# Fitting a minibinder to a helix-turn-helix regulator

Our target was a helix-turn-helix transcriptional regulator from Actinomycetes. The site ran from an arginine-bearing helix, across neighbouring strands, to a proline-containing loop.

The target sequence was: MDTAGVAADTMPTGPCARIPEGQSAFVREILERVGDKWTLLVIATLQQGVRRYSDLHHTVPGISQRMLTLTLRQLVQDGLVTRTAYAEVPPRVEYALTPLGISLLDIVGALIDWVSTHHDEIREHRTHAGQATRKSTTKPTPMNAKS

We began with this 91-residue minibinder: PSEAELRAVFETLKAAVRRGELADPARVDELIEENMRTFDEEEVWDFLEFAAKQPEVSDAEFDKIYQFGLIAVAKGRGFDTSALKERLARM

The predicted pose of the binder on its target:
């Protein structure tokens, strides 16, 4: 019987209710960092094991050395990645996930899987929205128009 | 090092890159001694993070500054840096 005998609750619920009291700003900072695409891609690449800096630069699509440097420093500072420099000539620097970084892998994998599964549907929605917008938008002004 | 110290080192290295000075291994050694003598390895990485945030250097210029930082780390560990300096010279 589907009669609604349960009291209707309008109280806020969901994942945001789990944020520890007094920690919302710090939690937001963490979410910004782990939600960054370069962070996600670097973590995903490190899932396969220890990687050298040059391997990460070559493997992570489109990342510049500047962005890789920033991303790795932040990951090391947050305890998600370790940096190990070996006593070799020339020195080899390697990166690996910490246990904390490993704990994110299922989340990162789920995000990548979701994108891989749904990218065509998203593309279709953007195409239809762009078609509607294009029909209603004003033409751009030519850059070379004379005064 | 303070942000002011990091800025001063960055401005020096930026100018050196633009003048082609990092092609000379002896000049690289001078720049490390003059600017990073007291930096431990973590302070070199802090400098590289600072440099990476600066919008006025191109990615190619940053790549040279990054290689310079690797040489400084290797030198601080007592390694022979000749091959790293030759690579920087060819960049």
């Amino acid at each position: 019987m589907d009669t609604a005998g349960v009291a209707a609750d309008t109280m806020p619920t969901g994942p945001c209710a789990r944020i520890p009291e007094g920690q919302s700003a710090f939690v937001r900072e963490i979410l910004e960092r782990v939600g960054d695409k370069w962070t996600l891609l670097v973590i995903a690449t490190l899932q396969q094991g220890v990687r050298r800096y040059s391997d990460l630069h070559h493997t992570v699509p489109g990342i510049s050395q500047r962005m890789l440097t920033l991303t790795l420093r932040q990951l090391v500072q947050d305890g998600l990645v370790t940096r190990t420099a070996y006593a070799e000539v020339p020195p080899r620097v390697e990166y690996a996930l910490t246990p904390l970084g490993i704990s994110l892998l299922d989340i990162v994998g789920a995000l990548i899987d979701w994108v891989s599964t749904h990218h065509d549907e998203i593309r279709e929605h953007r195409t239809h929205a762009g078609q509607a917008t294009r029909k209603s938008t004003t033409k751009p002004t030519p850059m070379n128009a004379k005064s | 090092p303070s942000e002011a110290e990091l800025r001063a080192v960055f401005e020096t290295l930026k100018a050196a890159v633009r003048r082609g000075e990092l092609a000379d291994p002896a000049r690289v050694d001078e720049l490390i001694e003059e600017n990073m003598r007291t930096f431990d390895e973590e302070e070199v990485w802090d400098f590289l993070e600072f440099a990476a945030k600066q919008p006025e250097v191109s990615d190619a210029e940053f790549d040279k500054i990054y290689q310079f930082g690797l040489i400084a780390v290797a030198k601080g560990r007592g390694f022979d840096t000749s091959a790293l300096k030759e690579r920087l010279a060819r960049m």

Every structure and every verdict on binding here came from computation, with nothing measured by experiment.

In the starting model, acidic residues on the binder's third helix paired with target Arg73 and Arg83. The binder's next loop and the start of its fourth helix surrounded target Arg66, while later residues met the target loop from Ala87 to Pro91. Each candidate was built on the best design so far, which we will call the template.

## Candidate 1: p.Ala74Val

With p.Ala74Val, in the binder's fourth helix, predicted binding was essentially unchanged. Alanine had rested against target Pro91, and the branched valine reached target Val89 as well. The extra nonpolar contact brought no clear benefit, so the starting design remained the template.

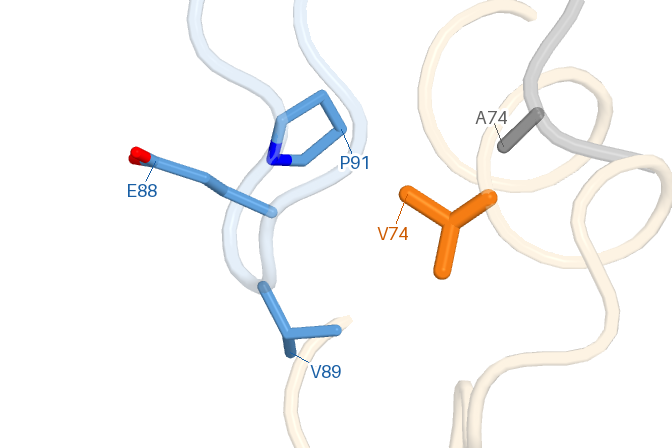
The p.Ala74Val substitution is shown near target Glu88, Val89 and Pro91, with the old side chain gray, the new one orange and target residues blue. Each close-up shows one of several predicted models, with close polar atoms joined by dashes; the discussion ignores those that don't recur across predictions.

## Candidate 2: p.Asp59Tyr, p.Phe62Trp and p.Tyr66Leu

Together, p.Asp59Tyr, p.Phe62Trp and p.Tyr66Leu reduced predicted binding and were dropped. Along the binder's fourth helix, Asp59 had formed a salt bridge with target Arg66, Phe62 had lain against target Gln65, Arg66 and Thr69, and Tyr66 had met target Tyr53 and Gln65. The candidate could not be placed reliably. Lost charge pairing or altered packing might have been responsible.

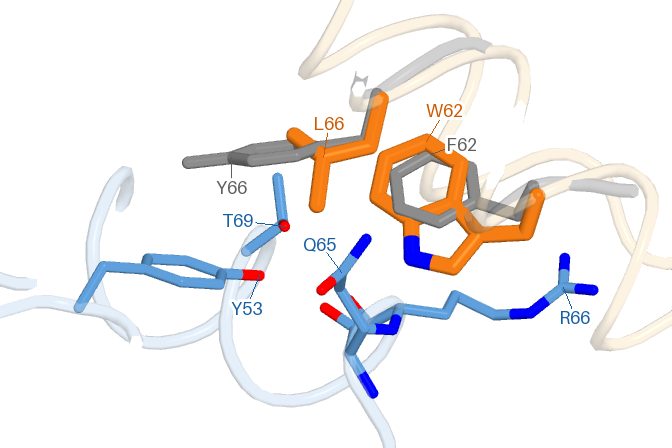
Here p.Phe62Trp and p.Tyr66Leu are overlaid on the template's pose beside target Tyr53, Gln65, Arg66 and Thr69.

## Candidate 3: p.Ala52Val

The substitution p.Ala52Val was predicted to diminish binding and was not kept. This alanine, late in the binder's third helix, had touched target Leu70 while its backbone hydrogen-bonded to target Arg66. Valine gave no dependable pose, perhaps because its branched side chain needed more room and suited a helix less well.

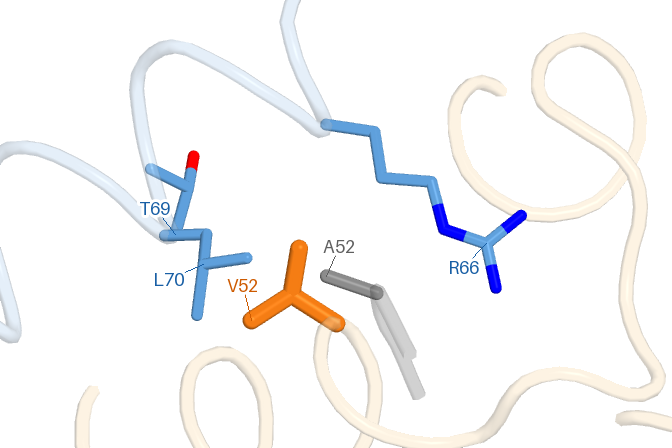
The view shows p.Ala52Val with target Arg66, Thr69 and Leu70.

## Candidate 4: p.Asp63Tyr

Predicted binding was reduced by p.Asp63Tyr, leaving the template as it was. From the binder's fourth helix, aspartate had nestled against target Gln65 and hydrogen-bonded to it. The new complex was uncertain, but a long aromatic side chain plausibly could not reproduce that close polar contact.

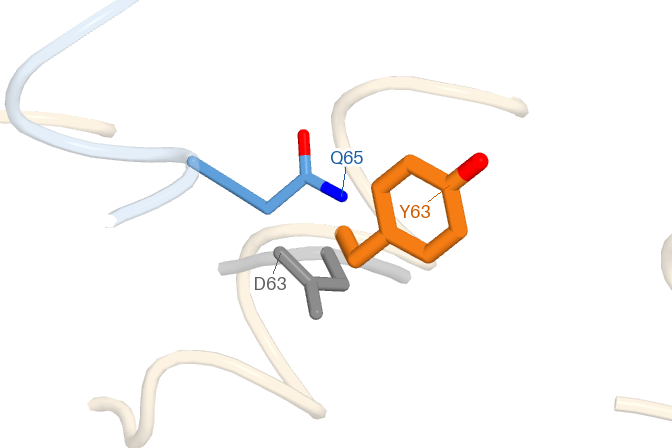
Target Gln65 is drawn beside p.Asp63Tyr.

## Candidate 5: p.Leu84Phe

In the binder's fifth helix, p.Leu84Phe reduced predicted binding and was set aside. Leucine had leaned on target Pro90 and Pro91. Aromatic rings often sit well against proline, yet this candidate found no convincing placement, suggesting that the rigid ring fitted the available space poorly.

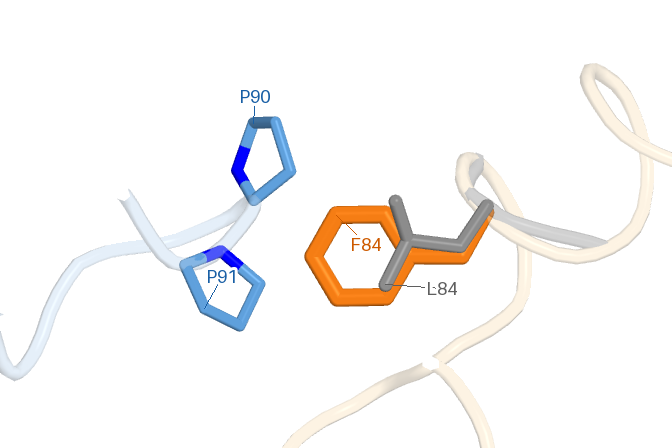
The p.Leu84Phe substitution is superimposed on the template's pose near target Pro90 and Pro91.

## Candidate 6: p.Ala52Leu and p.Arg77Phe

Pairing p.Ala52Leu with p.Arg77Phe was predicted to diminish binding, and the template stood. Binder Ala52 had adjoined target Arg66 and Leu70. Binder Arg77, in the fourth helix, had touched target Ala85 and hydrogen-bonded to its backbone, while lying near the like charge of target Arg83. No trustworthy pose emerged. Crowding at binder position 52 would have matched the valine result, but this pair could not separate the two effects.

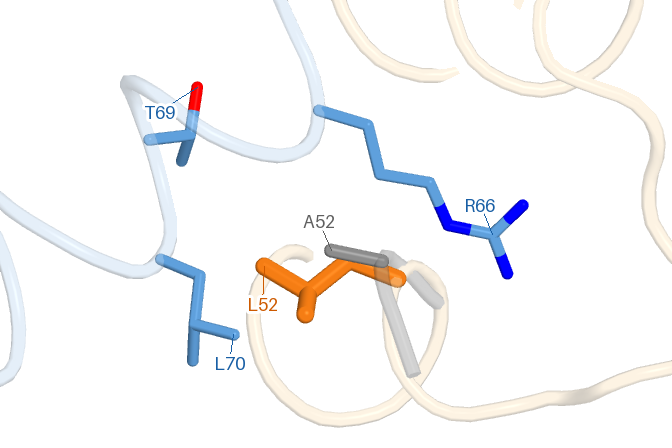
The p.Ala52Leu substitution appears with target Arg66, Thr69 and Leu70.

## Candidate 7: p.Phe62Ser and p.Tyr66Leu

With p.Phe62Ser and p.Tyr66Leu, predicted binding was reduced, and neither was retained. The binder's rings had together covered target Tyr53, Gln65, Arg66 and Thr69. Smaller side chains probably gave up some of that packing, although the model was too uncertain to show their contacts.

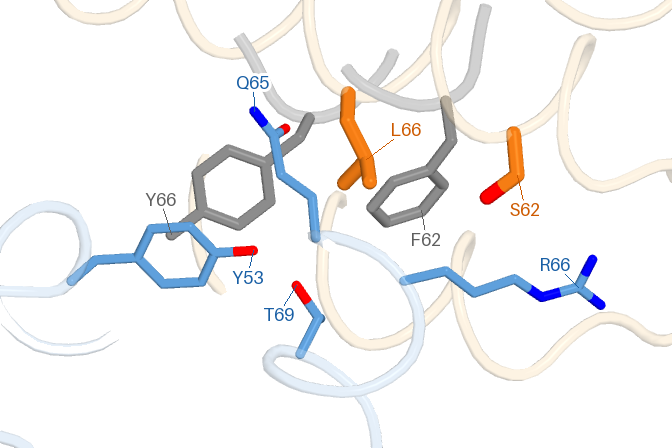
Target Tyr53, Gln65, Arg66 and Thr69 accompany p.Phe62Ser and p.Tyr66Leu.

## Candidate 8: p.Glu42Gln and p.Tyr66Arg

Predicted binding was improved by p.Glu42Gln with p.Tyr66Arg, and this candidate became the template. Where tyrosine had only packed, the binder's new arginine hydrogen-bonded to target Tyr53 and Gln65 and still lay against Tyr53. In the binder's third helix, Gln42 gave up glutamate's salt bridges to target Arg73 and Arg83, merely grazing the latter.

Elsewhere, binder Trp45 gained contact with target Pro91, binder Asp59 met target Ser64, and binder Arg77 hydrogen-bonded to the backbone of target Glu88. Arginine's reach and hydrogen-bond donors offered a plausible explanation, but neither substitution was tested alone.

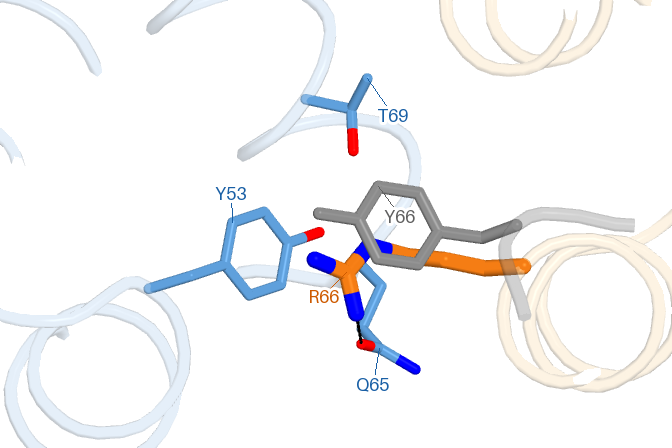
The close-up shows p.Tyr66Arg with target Tyr53, Gln65 and Thr69.

## Candidate 9: p.Ala74Val

On this template, p.Ala74Val was predicted to diminish binding and was not adopted. Valine settled against target Pro91, which alanine had only brushed. However, binder Trp45 and Leu70 both lost that proline, and binder Phe79 lost target Glu88. The local gain apparently came at its neighbours' expense.

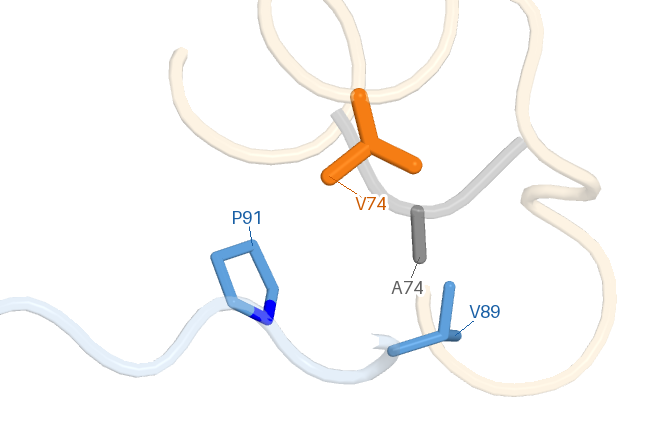
Target Val89 and Pro91 are shown with p.Ala74Val.

## Candidate 10: p.Glu49Leu and p.Leu70Met

The combination of p.Glu49Leu and p.Leu70Met reduced predicted binding, so the template stayed. In the binder's third helix, Leu49 touched target Leu70 and Arg73 but lacked glutamate's salt bridge to that arginine. In its fourth helix, Met70 made no lasting contact where leucine had met target Pro91. Binder Trp45 also left that proline, and binder Lys53 drew away from target Arg73, shedding both packing and a like-charge encounter. The lost contacts may have outweighed any relief of repulsion.

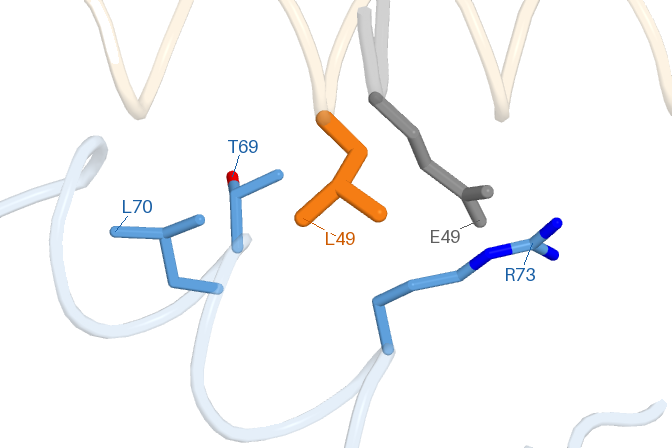
The p.Glu49Leu substitution is drawn beside target Thr69, Leu70 and Arg73.

## Candidate 11: p.Leu84Trp

Predicted binding was sharply reduced by p.Leu84Trp, which was discarded. The binder's leucine had contacted target Pro90, whereas tryptophan left the binder without a credible placement. Taken with the phenylalanine result, this suggested that large rings did not suit this position.

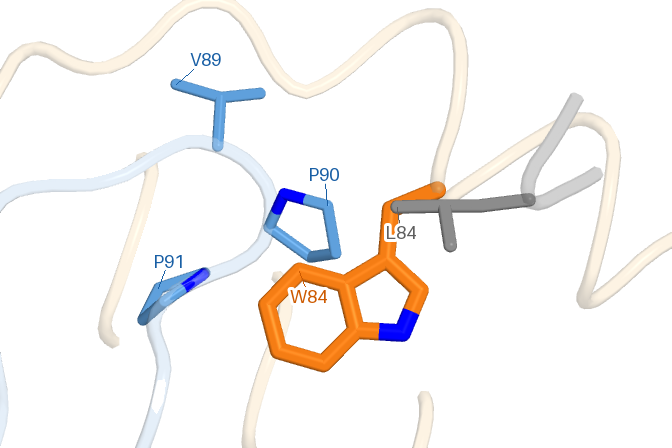
Here p.Leu84Trp appears with target Val89, Pro90 and Pro91.

## Candidate 12: p.Phe79Met

The substitution p.Phe79Met was predicted to boost binding and entered the template. From the loop after the binder's fourth helix, phenylalanine had touched target Glu88 and Val89. Methionine kept both and added target Ala87, although binder Lys53 lost its packing against target Arg73. A flexible side chain seemingly followed the target loop better than a flat ring.

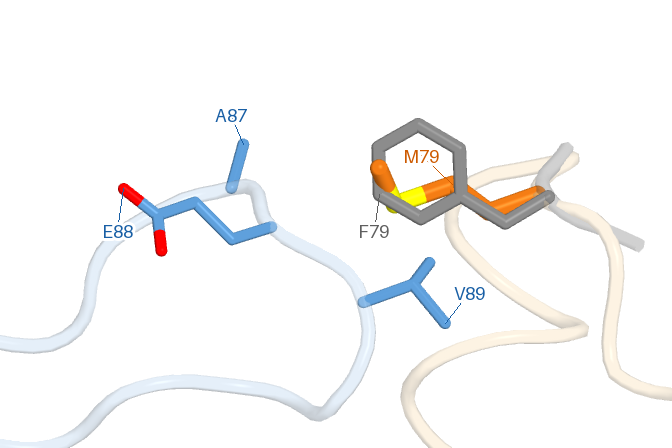
Target Ala87, Glu88 and Val89 are drawn with p.Phe79Met.

## Candidate 13: p.Ala52Phe, p.Phe62Lys and p.Ala74Leu

Combining p.Ala52Phe, p.Phe62Lys and p.Ala74Leu greatly reduced predicted binding, and none was carried forward. Binder Ala52 and Phe62 had both contacted target Arg66 and Thr69, while binder Ala74 had skimmed target Pro91. Without a reliable pose, we could only suspect crowding at the former alanines, or repulsion between the new lysine and target Arg66.

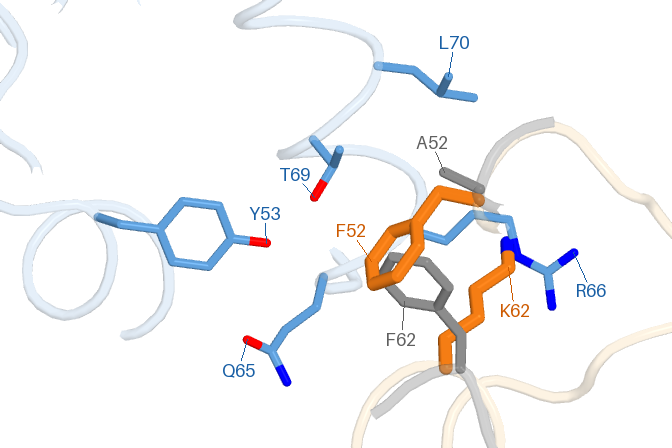
Laid onto the template's pose, p.Ala52Phe and p.Phe62Lys appear with target Tyr53, Gln65, Arg66, Thr69 and Leu70.

## Candidate 14: p.Met79Leu and p.Ala83Gly

With p.Met79Leu and p.Ala83Gly, predicted binding was strongly reduced, and the template was kept. Leucine preserved methionine's contacts with target Glu88 and Val89 but missed Ala87. Binder position 83 had no persistent target contact before or after. These small differences hardly explained so large a drop, though glycine might have loosened the binder's fifth helix.

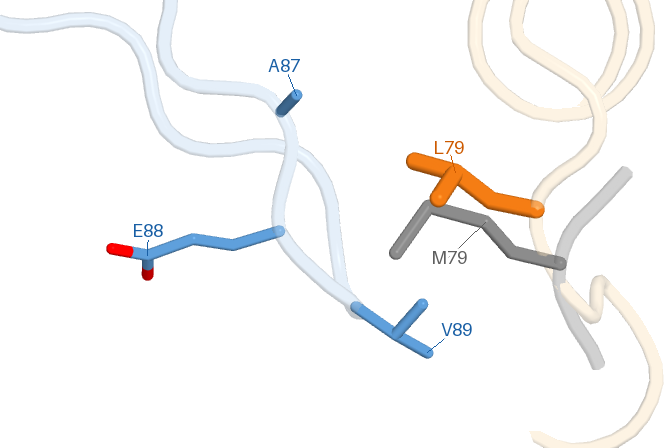
The view shows p.Met79Leu beside target Ala87, Glu88 and Val89.

## Candidate 15: p.Glu49Tyr and p.Arg77Phe

Predicted binding was greatly improved by p.Glu49Tyr with p.Arg77Phe, giving a new template. Tyrosine surrendered glutamate's salt bridge to target Arg73 but lay against both that arginine and target Leu70. Phenylalanine kept arginine's contact with target Ala87 while losing a hydrogen bond to the backbone of target Tyr86.

Around them, binder Glu41 gained a salt bridge to target Arg83 and contact with target Ala85. Binder Trp45 exchanged target Pro91 and Val93 for Arg73, and binder Lys53 no longer sat near that arginine's charge. Aromatic packing and less positive charge near the target's arginines could both have helped, so the credit belonged to the pair.

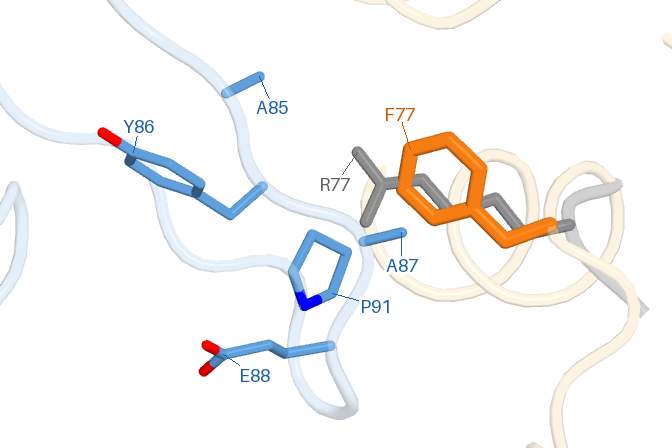
The p.Arg77Phe substitution is shown with target Ala85, Tyr86, Ala87, Glu88 and Pro91.

## Candidate 16: p.Gln42Ser, p.Leu70Gln and p.Ala74Val

Together, p.Gln42Ser, p.Leu70Gln and p.Ala74Val were predicted to boost binding, and all joined the template. Binder Ser42 lost glutamine's glancing contact with target Arg73, and binder Gln70 rested on target Pro91 as leucine had. Binder Val74 kept alanine's contact with that proline and added target Val89. Valine alone had been neutral or harmful on earlier templates, so either its new surroundings suited it or the other substitutions supplied the gain.

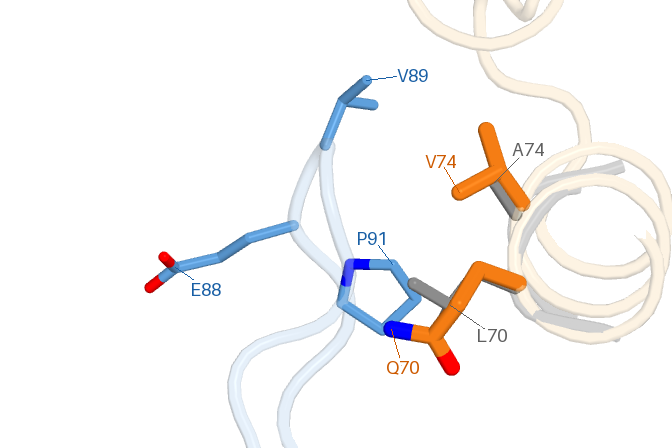
Target Glu88, Val89 and Pro91 appear beside p.Ala74Val and p.Leu70Gln.

## Candidate 17: p.Ala52Met

On its own, p.Ala52Met severely reduced predicted binding and was rejected. Methionine retained the backbone hydrogen bond to target Arg66 and contact with target Leu70, but packed against target Arg66 in place of Thr69. Meanwhile, binder Tyr49 and Lys53 lost target Leu70, and binder Asp63 lost its packing against target Gln65. The longer side chain probably wedged the surfaces apart.

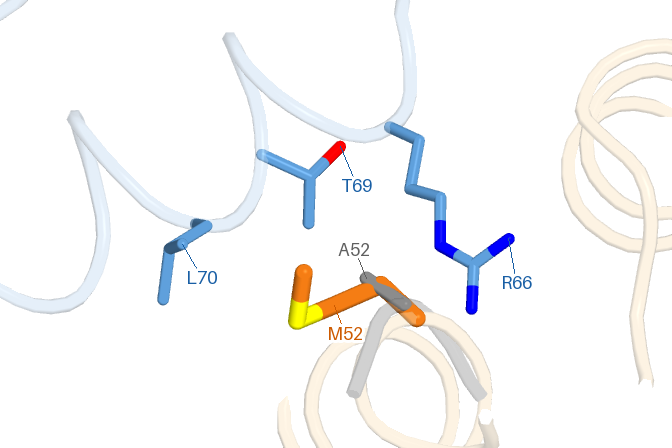
The close-up shows p.Ala52Met with target Arg66, Thr69 and Leu70.

## Candidate 18: p.Glu41Ser, p.Tyr49Asp and p.Val57Tyr

The set of p.Glu41Ser, p.Tyr49Asp and p.Val57Tyr was predicted to diminish binding greatly, and the template stood. Binder Glu41 had paired with target Arg83, binder Tyr49 had covered target Leu70 and Arg73, and the backbone of binder Val57, in a loop, had hydrogen-bonded to target Arg66. The candidate had no well-defined pose. Losing a salt bridge and an aromatic surface together was a likely burden, though no single cause was isolated.

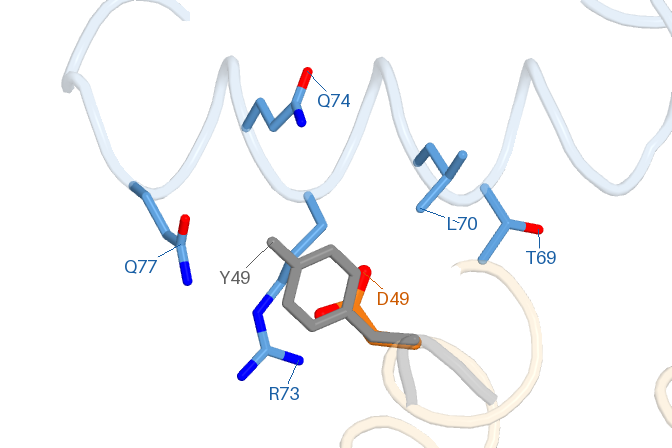
Overlaid on the template's pose, p.Tyr49Asp is shown with target Thr69, Leu70, Arg73, Gln74 and Gln77.

## The resulting design and the target's preferences

The best design was candidate 16, with this sequence: PSEAELRAVFETLKAAVRRGELADPARVDELIEENMRTFDESEVWDFLYFAAKQPEVSDAEFDKIRQFGQIAVVKGFGMDTSALKERLARM

Relative to the start, it carried p.Glu42Ser, p.Glu49Tyr, p.Tyr66Arg, p.Leu70Gln, p.Ala74Val, p.Arg77Phe and p.Phe79Met. Its predicted binding was greatly improved, and its interface was modelled with confidence.

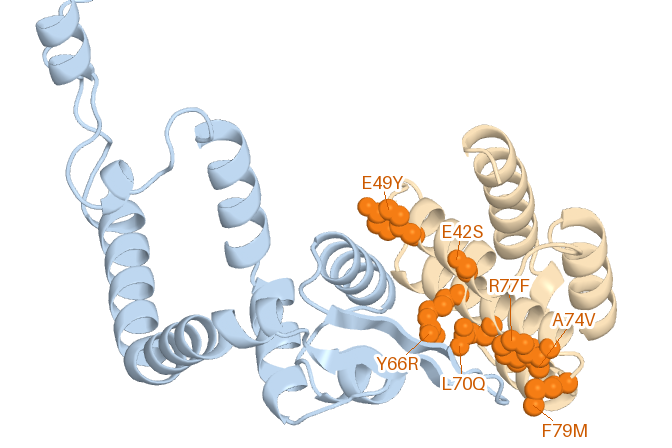
The whole final complex is shown with the target pale blue, the binder pale orange and side chains that differ from the start as orange spheres.

The predictions favored a close fit around target Arg66, built from binder Asp59, Phe62 and backbone hydrogen bonds at binder positions 52, 54, 57 and 58. Alanine was preferred at binder position 52, where every candidate with something larger fared worse. Nearby, the favored binder side chains were hydrogen-bonding ones: Asp63 facing target Gln65, and Arg66 facing target Tyr53 and Gln65.

Against target Arg73 and Arg83, the best model mixed the binder's acidic Glu41 and Asp46 with its aromatic Trp45 and Tyr49, so not every starting salt bridge was needed. Along the target loop, it used mostly nonpolar packing from binder Val73, Val74, Phe77, Met79 and Leu84, joined by Gln70. Of the retained substitutions, only p.Phe79Met improved predicted binding in a test of its own.

The predictions argued against bulk at binder position 52 and against large rings at positions 63 and 84. More tentatively, since those changes always came with others, they disfavored replacing binder Phe62 or removing the acids at binder positions 41 and 59.